The target is the PIK helical domain of phosphatidylinositol 4-kinase PIK1a from Candida albicans.

Target sequence: MPVAPHELRDTIKSRDLGLFQCIDLLKQHNDNIGVHHQLVQKLYSYSYDELEFFIPQFIQLLVNFETDSMALEDFLLHYCNQFPHFSLIVFWYLQAFLFELRNEPKSYSFQTVRKFINKL

Starting minibinder sequence: SNLFSREGMDEDFAELLDEVSGISDADEQLRRFAEFFAGYMEERTGRPPDEMVAAMNREQAADFLRGLVGLAFRDNPELRAAANRILEAAGQ

A model of the two together, with the target as the first chain:
Amino acid sequence: MPVAPHELRDTIKSRDLGLFQCIDLLKQHNDNIGVHHQLVQKLYSYSYDELEFFIPQFIQLLVNFETDSMALEDFLLHYCNQFPHFSLIVFWYLQAFLFELRNEPKSYSFQTVRKFINKL
Amino acid sequence: SNLFSREGMDEDFAELLDEVSGISDADEQLRRFAEFFAGYMEERTGRPPDEMVAAMNREQAADFLRGLVGLAFRDNPELRAAANRILEAAGQ
């Protein structure tokens, strides 16, 4: 459901926006780089336990939603560098995607996973 | 929760690396490590071991351990040294 730009901006700024809804908006607005950056900035406001629980969804966003933005990668690297357990869970899911995509080494998704693993 | 703390993680991996270092076959060393790590991640995430681990070859297991050296063992010189000895023994 499309939302007018100022209404979306108010929603993003709301303290009532939950992490699940934020992730859903990231999927809906992947092609809008300004909205994408605002939503990724919002991710830093959630608790560690919430973020850890949704790591699989962050990896899905990274791998399956093509973008020119580095914002989501930078967000994940930020938490991987600060929290060893976060980095292990991210690494585990990246290896699983690499294995799943092993027969498509030229695909966007495979190359994205390989490049991101090298940045860890 | 001690199981998921940094201290608990370091202790579990130190025990694994000591156990694995006594194995003479380099492929078995890497394989045992990958199996342990899969069990560790199952306890952490509640998800069963991935078919990925069952299908890993020597090079894939070495890449996995090399990744852990740069990630989980970054600030633990003893664990890094132990992991690197395993990689060297495997020609990796």

Every structure and binding outcome here is computed rather than measured.

## Trial 1: Positions 72 and 74

Problem: The binder's Ala72 sits in helix 4 and Arg74 in the following loop. Their contacts are unknown, since the starting design has no reliable placement on the target. Is Ala72Ile/Arg74Thr predicted to bring a gain of affinity?

Solution: No, predicted affinity is about the same. With these two branched side chains the placement is still uncertain, and the starting design stays.

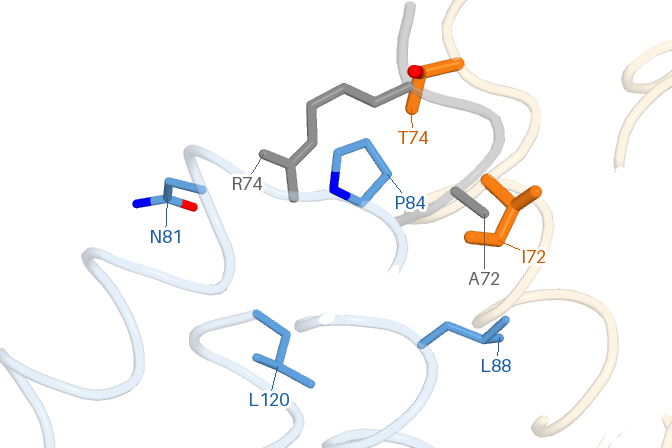
Ala72Ile/Arg74Thr, with old side chains in gray, new ones in orange, and the target's Asn81, Pro84, Leu88 and Leu120 in blue. Throughout, dashed lines are the polar contacts of just the one model drawn; only those that persist from model to model count as bonds in the text.

## Trial 2: Positions 53 and 64

Problem: The binder's Val53, in helix 3, and Phe64, in helix 4, have no established partners. Could you say whether Val53Ile/Phe64Ser is favourable for predicted binding?

Solution: It is neutral in the prediction. Enlarging one hydrophobic side chain and trading another for a small polar one leaves an equally poor design, so neither substitution is kept.

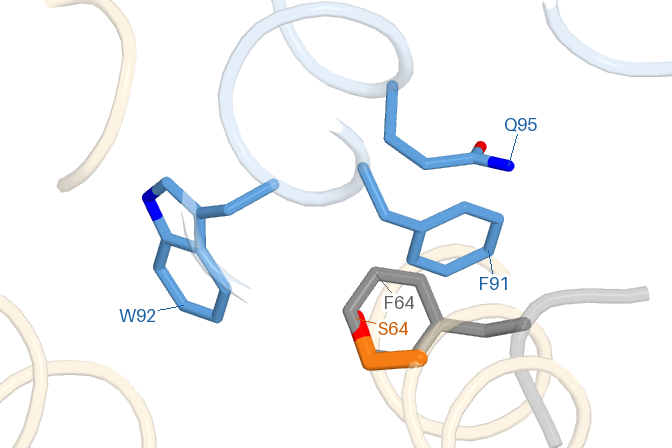
Phe64Ser with the target's Phe91, Trp92 and Gln95.

## Trial 3: Positions 44 and 64

Problem: Neither Arg44, in the binder's helix 2, nor Phe64 has contacts we can trust. Is the Arg44Phe/Phe64Glu variant expected to bind more tightly than the best design so far?

Solution: No, predicted binding is essentially unchanged. Helix 2 gains a ring and helix 4 an acid, but no convincing complex emerges. Both are dropped.

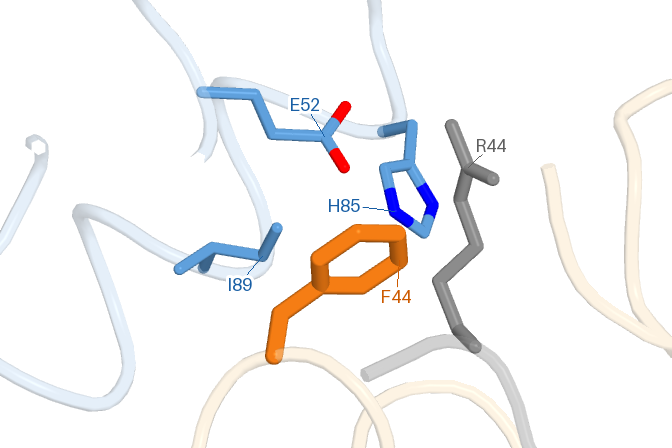
Arg44Phe with the target's Glu52, His85 and Ile89, the old binder overlaid on the new pose.

## Trial 4: Position 74

Problem: The binder's loop residue Arg74 has no known target partner. What does Arg74Tyr do to modelled binding?

Solution: It leaves modelled binding just as poor. Exchanging positive charge for an aromatic ring does not settle where the binder sits, and arginine stays.

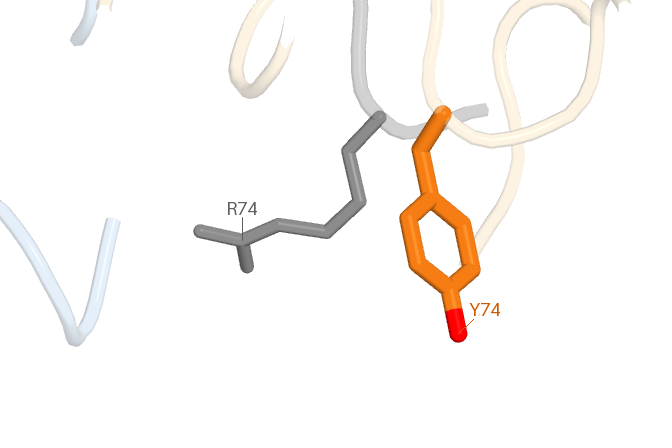
Arg74Tyr, with the old binder overlaid on the new pose and no target residue near enough to draw.

## Trial 5: Position 44

Problem: Arg44Glu reverses a charge in the binder's helix 2, where contacts are unresolved. How does it change predicted binding?

Solution: It leaves predicted binding as is. The binder docks no more reliably with the acid than with the base, so Arg44 remains.

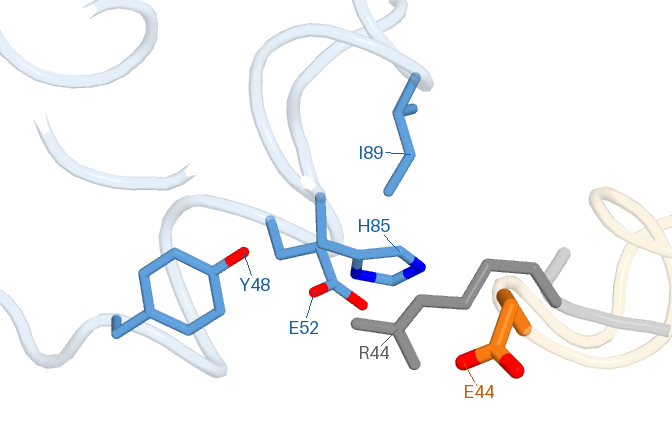
Arg44Glu with the target's Tyr48, Glu52, His85 and Ile89.

## Trial 6: Position 41

Problem: We cannot say what Met41, also in the binder's helix 2, touches. What happens to computed binding if we go with Met41Tyr?

Solution: Nothing really; the prediction is equally poor. A rigid ring in place of a flexible chain yields no clear interface and is set aside.

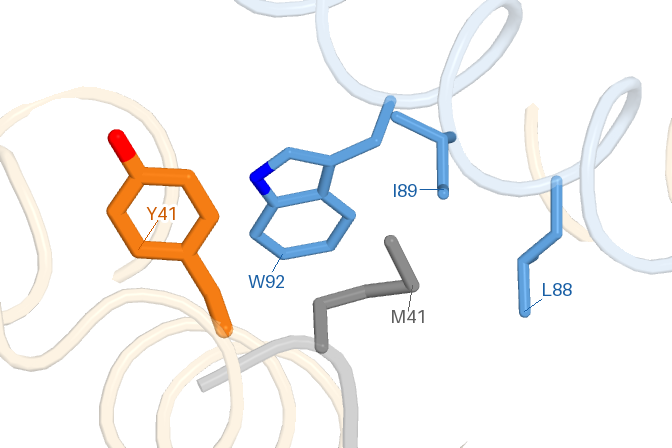
Met41Tyr with the target's Leu88, Ile89 and Trp92.

## Trial 7: Positions 67 and 68

Problem: Gly67 and Leu68 are neighbours in the binder's helix 4, with undetermined contacts. Does Gly67Tyr/Leu68Met give a predicted gain of affinity?

Solution: No, predicted affinity is unchanged. The added ring and the more flexible neighbour leave the docking in doubt, and neither is carried forward.

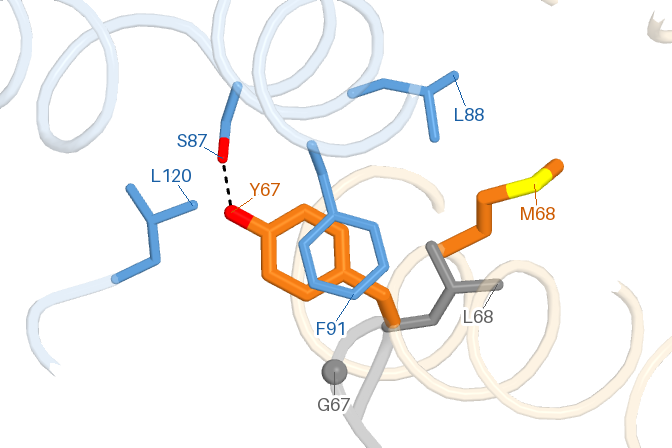
Gly67Tyr/Leu68Met with the target's Ser87, Leu88, Phe91 and Leu120.

## Trial 8: Position 52

Problem: Met52, in the binder's helix 3, has no dependable contacts. Could you say whether Met52Tyr is expected to favour binding?

Solution: It is predicted to be neither favourable nor harmful. The binder's location is just as unclear with an aromatic side chain here, so methionine stays.

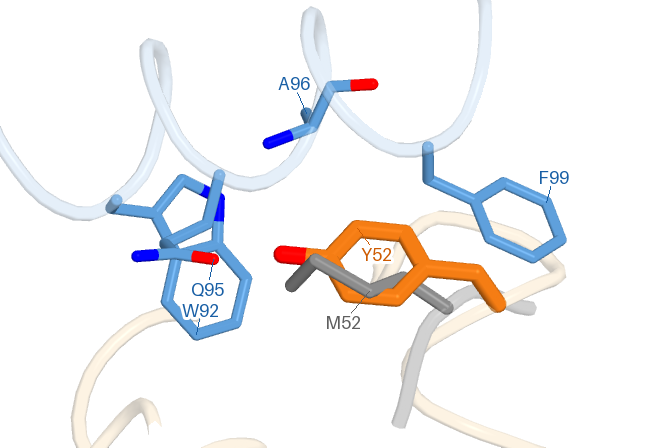
Met52Tyr with the target's Trp92, Gln95, Ala96 and Phe99.

## Trial 9: Positions 44 and 64

Problem: Arg44Asn/Phe64Val shortens two binder side chains whose partners are unknown. Is this variant modelled to bind more tightly than the best design so far?

Solution: No, modelled binding is essentially the same. Removing a charge from helix 2 and a ring from helix 4 gives no credible pose, and both substitutions are discarded.

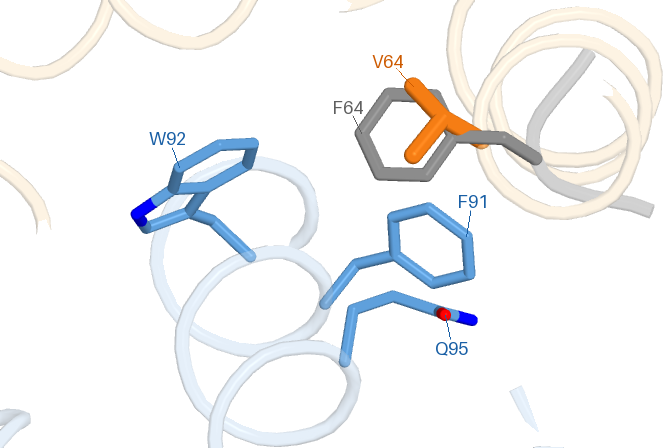
Phe64Val with the target's Phe91, Trp92 and Gln95.

## Trial 10: Positions 37 and 64

Problem: The binder's Phe37, in helix 2, is as hard to place against the target as Phe64. What does Phe37Leu/Phe64Tyr do to predicted binding?

Solution: It leaves predicted binding unchanged. These fairly conservative substitutions produce no trustworthy contacts, so both phenylalanines remain.

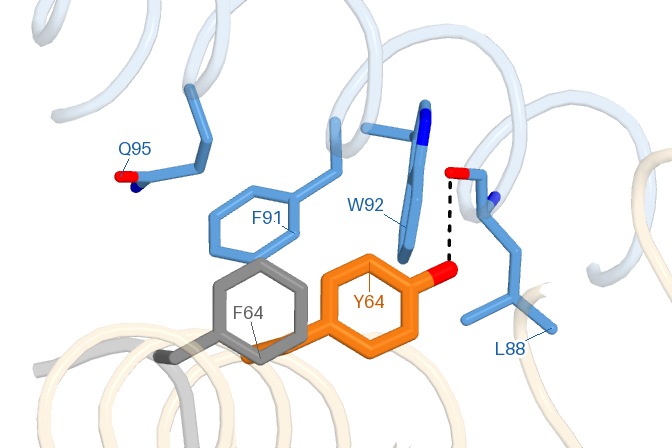
Phe64Tyr with the target's Leu88, Phe91, Trp92 and Gln95.

## Trial 11: Positions 13 and 37

Problem: Phe13Val/Phe37Val removes rings from the binder's helices 1 and 2, neither with assigned contacts. Briefly, how does it change computed binding?

Solution: It leaves computed binding as poor as before. The smaller hydrophobic side chains do not resolve the interface and are not adopted.

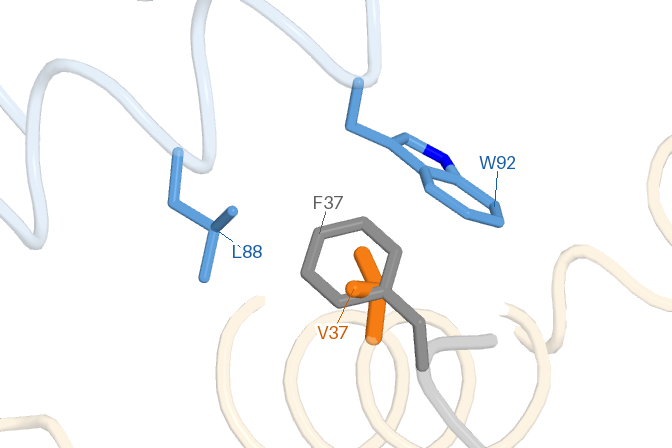
Phe37Val with the target's Leu88 and Trp92.

## Trial 12: Positions 9 and 74

Problem: The binder's Met9, in helix 1, and loop residue Arg74 both lack defined partners. What happens to predicted binding with Met9Ile/Arg74Phe?

Solution: Very little; predicted binding is roughly unchanged. The extra hydrophobic character fails to establish a pose, and the starting sequence is still the best design so far.

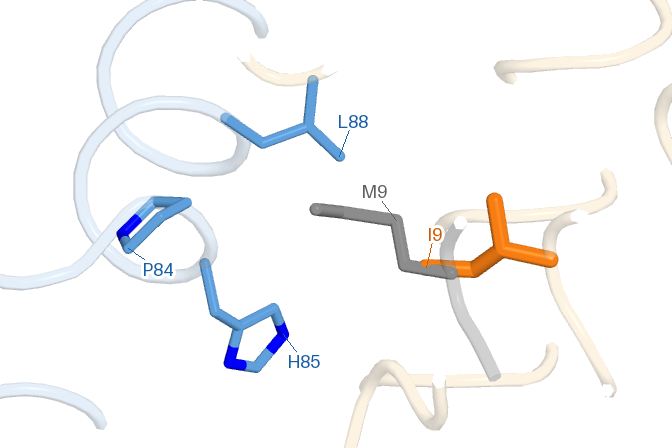
Met9Ile with the target's Pro84, His85 and Leu88.

## Trial 13: Position 67

Problem: Gly67, in the binder's helix 4, has no side chain and no known contacts. Is Gly67Phe predicted to be a gain-of-affinity substitution?

Solution: Yes, predicted affinity improves, making this the best design so far. The binder now has a credible pose, with Phe67 resting against the target's Ser87, Leu88, Phe91 and Leu120.

The ring probably helps by covering this largely hydrophobic patch. Yet tyrosine here, paired with Leu68Met, brings no gain in trial 7. Either its hydroxyl or the second substitution could account for the difference.

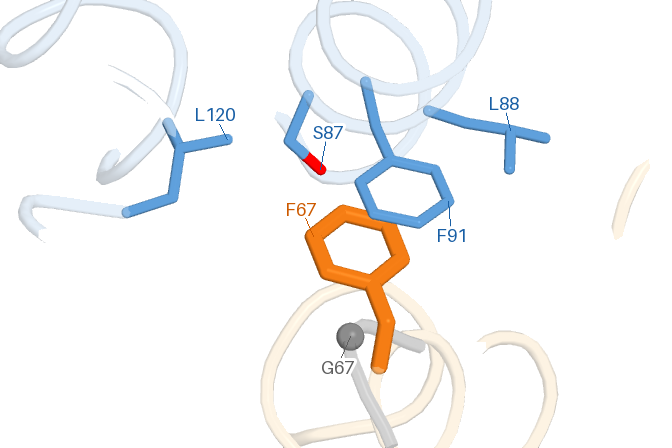
Gly67Phe with the target's Ser87, Leu88, Phe91 and Leu120.

## Trial 14: Positions 52 and 67

Problem: The binder's Met52 lies against the target's Trp92, Gln95 and Phe99, while Phe67 covers the patch just described. Could you say whether Met52Arg/Phe67Gly is favourable for predicted binding?

Solution: Yes, it is strongly favourable in the prediction, and both substitutions are kept. Arg52 meets the target's Ala96 and Phe97 and forms a salt bridge with its Glu100. Gly67 only grazes the target's Phe91.

The binder also shifts. Its Tyr40 gains packing and a hydrogen bond with the target's His85, its Arg47 moves from the target's Tyr93 to Phe53, and its Thr45 leaves the target's Trp92 and Tyr93.

With glycine restored, this design differs from the start only by Met52Arg, so a ring at 67 is dispensable. Arginine plausibly suits this pose because its long stem can cover hydrophobic surface while its tip reaches an acid.

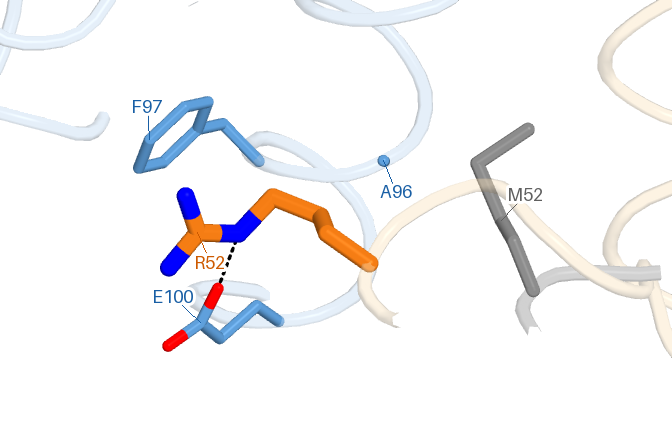
Met52Arg with the target's Ala96, Phe97 and Glu100, the old binder overlaid on the new pose.

## Trial 15: Positions 12 and 52

Problem: Asp12, in the binder's helix 1, makes no lasting target contact, while Arg52 holds the salt bridge to the target's Glu100. Is the Asp12Asn/Arg52Met variant expected to bind more tightly than the best design so far?

Solution: Yes, it is predicted to bind more tightly and is carried forward. The pose moves again, setting Met52 against the target's Trp92, Gln95, Ala96 and Phe99. The binder's Arg6 now leans on the target's Tyr48 and forms salt bridges with its Asp49 and Glu52. Binder residues Met9, Phe13 and Arg47 lose contact with the target's Pro84, Leu88 and Phe53, respectively.

Asp12Asn is now the only difference from the start, so it accounts for the gain over that sequence. Direct contacts do not explain why, as Asn12 has no steady partner either. Perhaps removing a negative charge eases the approach to the target's acidic patch.

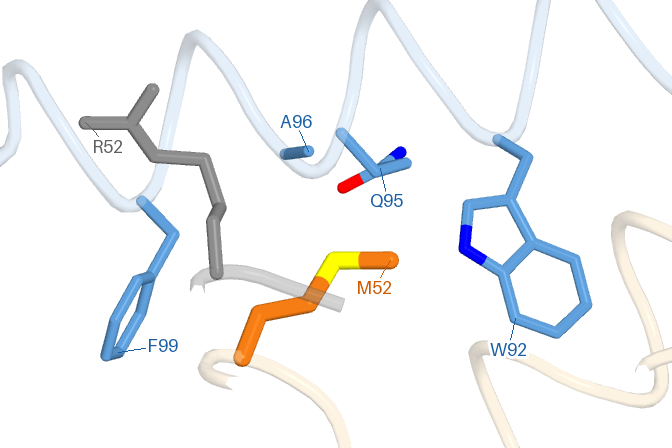
Arg52Met with the target's Trp92, Gln95, Ala96 and Phe99, the old binder overlaid on the new pose.

## Trial 16: Positions 9 and 68

Problem: The binder's Met9 touches the target's His85, and its Leu68 nestles against the target's Leu88, Phe91 and Trp92. What does Met9Phe/Leu68Ser do to modelled binding?

Solution: It enhances modelled binding, and both substitutions stay. Phe9 keeps the His85 contact, while Ser68 replaces leucine's packing with a hydrogen bond to Trp92.

Elsewhere, the binder's Arg44 and Thr45 pick up the target's Ile89 and Pro56, respectively, and its Arg47 makes a backbone hydrogen bond to the target's Tyr93. Binder residues Tyr40, Met41 and Glu51 give up the target's Ile89, Tyr93 and Phe99, in that order.

A ring may suit the flat histidine, and serine may satisfy the tryptophan's polar NH, but neither substitution can be credited alone.

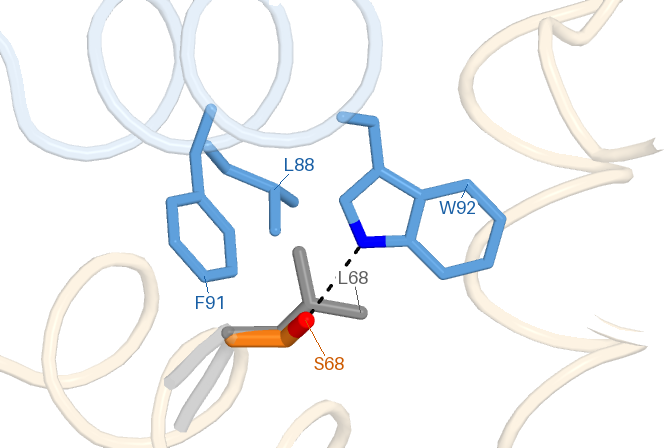
Leu68Ser with the target's Leu88, Phe91 and Trp92.

## Trial 17: Positions 52 and 68

Problem: The binder's Met52 covers the target's Trp92, Gln95, Ala96 and Phe99, and Ser68 hydrogen-bonds to that same tryptophan. How does Met52Arg/Ser68Leu change predicted binding?

Solution: It erodes predicted binding severely, and the pair is rejected. The binder can no longer be placed reliably.

Disturbing two contacts with Trp92 at once may be responsible, though there is no dependable pose to check. Arg52 and Leu68 coexist well in trial 14, so their effect appears to depend on binder positions 9 and 12.

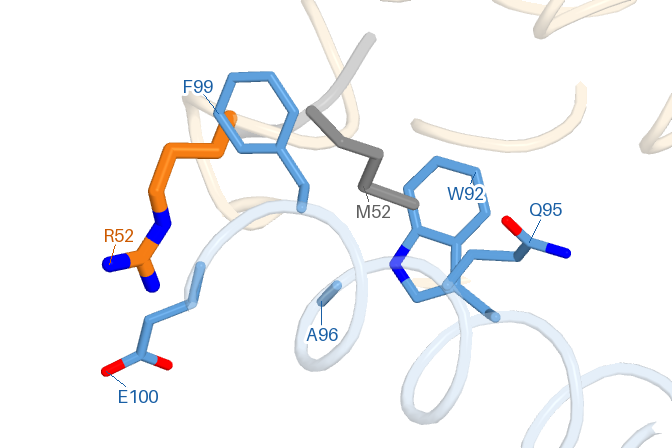
Met52Arg with the target's Trp92, Gln95, Ala96, Phe99 and Glu100.

## Trial 18: Positions 49 and 52

Problem: The binder's loop residue Pro49 rests on the target's Trp92 and Tyr93, beside the patch covered by Met52. What happens to predicted binding if we go with Pro49Phe/Met52Arg?

Solution: Predicted binding gets weaker, so neither is kept. Phe49 retains proline's partners and adds the target's Ala96, but Arg52 touches only the target's Phe99 and forms no salt bridge.

The binder's Arg47 gains packing against the target's Tyr93, and its Arg74 hydrogen-bonds to the target's Gln82 backbone. However, its Arg44 loses the target's Ile89, and its Thr45 loses both the target's Pro56 and a hydrogen bond to Tyr93.

Arginine may be giving up methionine's packing without a charged partner in return, although Phe49 could share the blame.

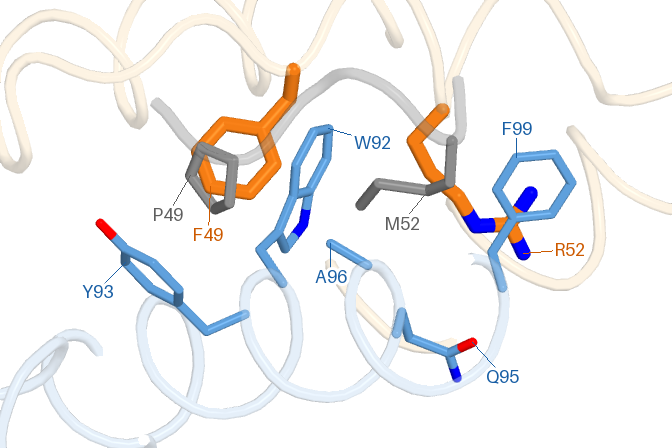
Pro49Phe/Met52Arg with the target's Trp92, Tyr93, Gln95, Ala96 and Phe99.

## What this target wants

The best design overall comes from trial 16 and carries Met9Phe/Asp12Asn/Leu68Ser. Its interface is confidently modelled, and its predicted binding is far better than the starting design's.

Final sequence: SNLFSREGFDENFAELLDEVSGISDADEQLRRFAEFFAGYMEERTGRPPDEMVAAMNREQAADFLRGSVGLAFRDNPELRAAANRILEAAGQ

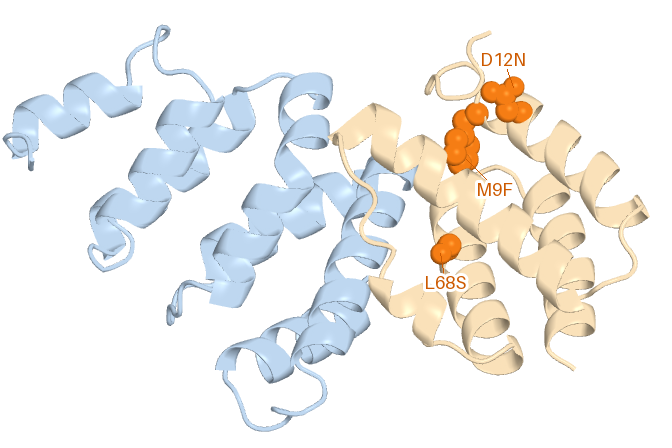
The final complex, with the target in pale blue, the binder in pale orange, and side chains that differ from the start as orange spheres.

The predictions favour hydrophobic cover around the target's Leu88, Phe91 and Trp92. The binder supplies it through Phe37, Ala38 and Met41 in helix 2, Pro49 in a loop, Met52 and Val53 in helix 3, and Phe64, Leu71 and Ala72 in helix 4. Its Met52 and Ala55 extend that cover to the target's Phe99, while small, polar Ser68 offers Trp92 a hydrogen bond.

Around this core, the favoured design has positive side chains at binder positions 6 and 44 for the target's Asp49 and Glu52, and aromatic ones at 9 and 40 for the target's His85. The binder's Thr45 and Arg47 backbone hydrogen-bond to the target's Tyr93, and its Arg74 to the target's backbone at Cys80 and Asn81. Most of these roles are read from the final model rather than tested individually.

The predictions also favour neutral asparagine over aspartate at binder position 12. They argue against pairing Arg52 with either Leu68 or Phe49 in the final design, even though Arg52 alone helps the starting sequence, where it reaches the target's Glu100. Avoid assuming that a substitution that helps in one pose will still help once the binder has moved.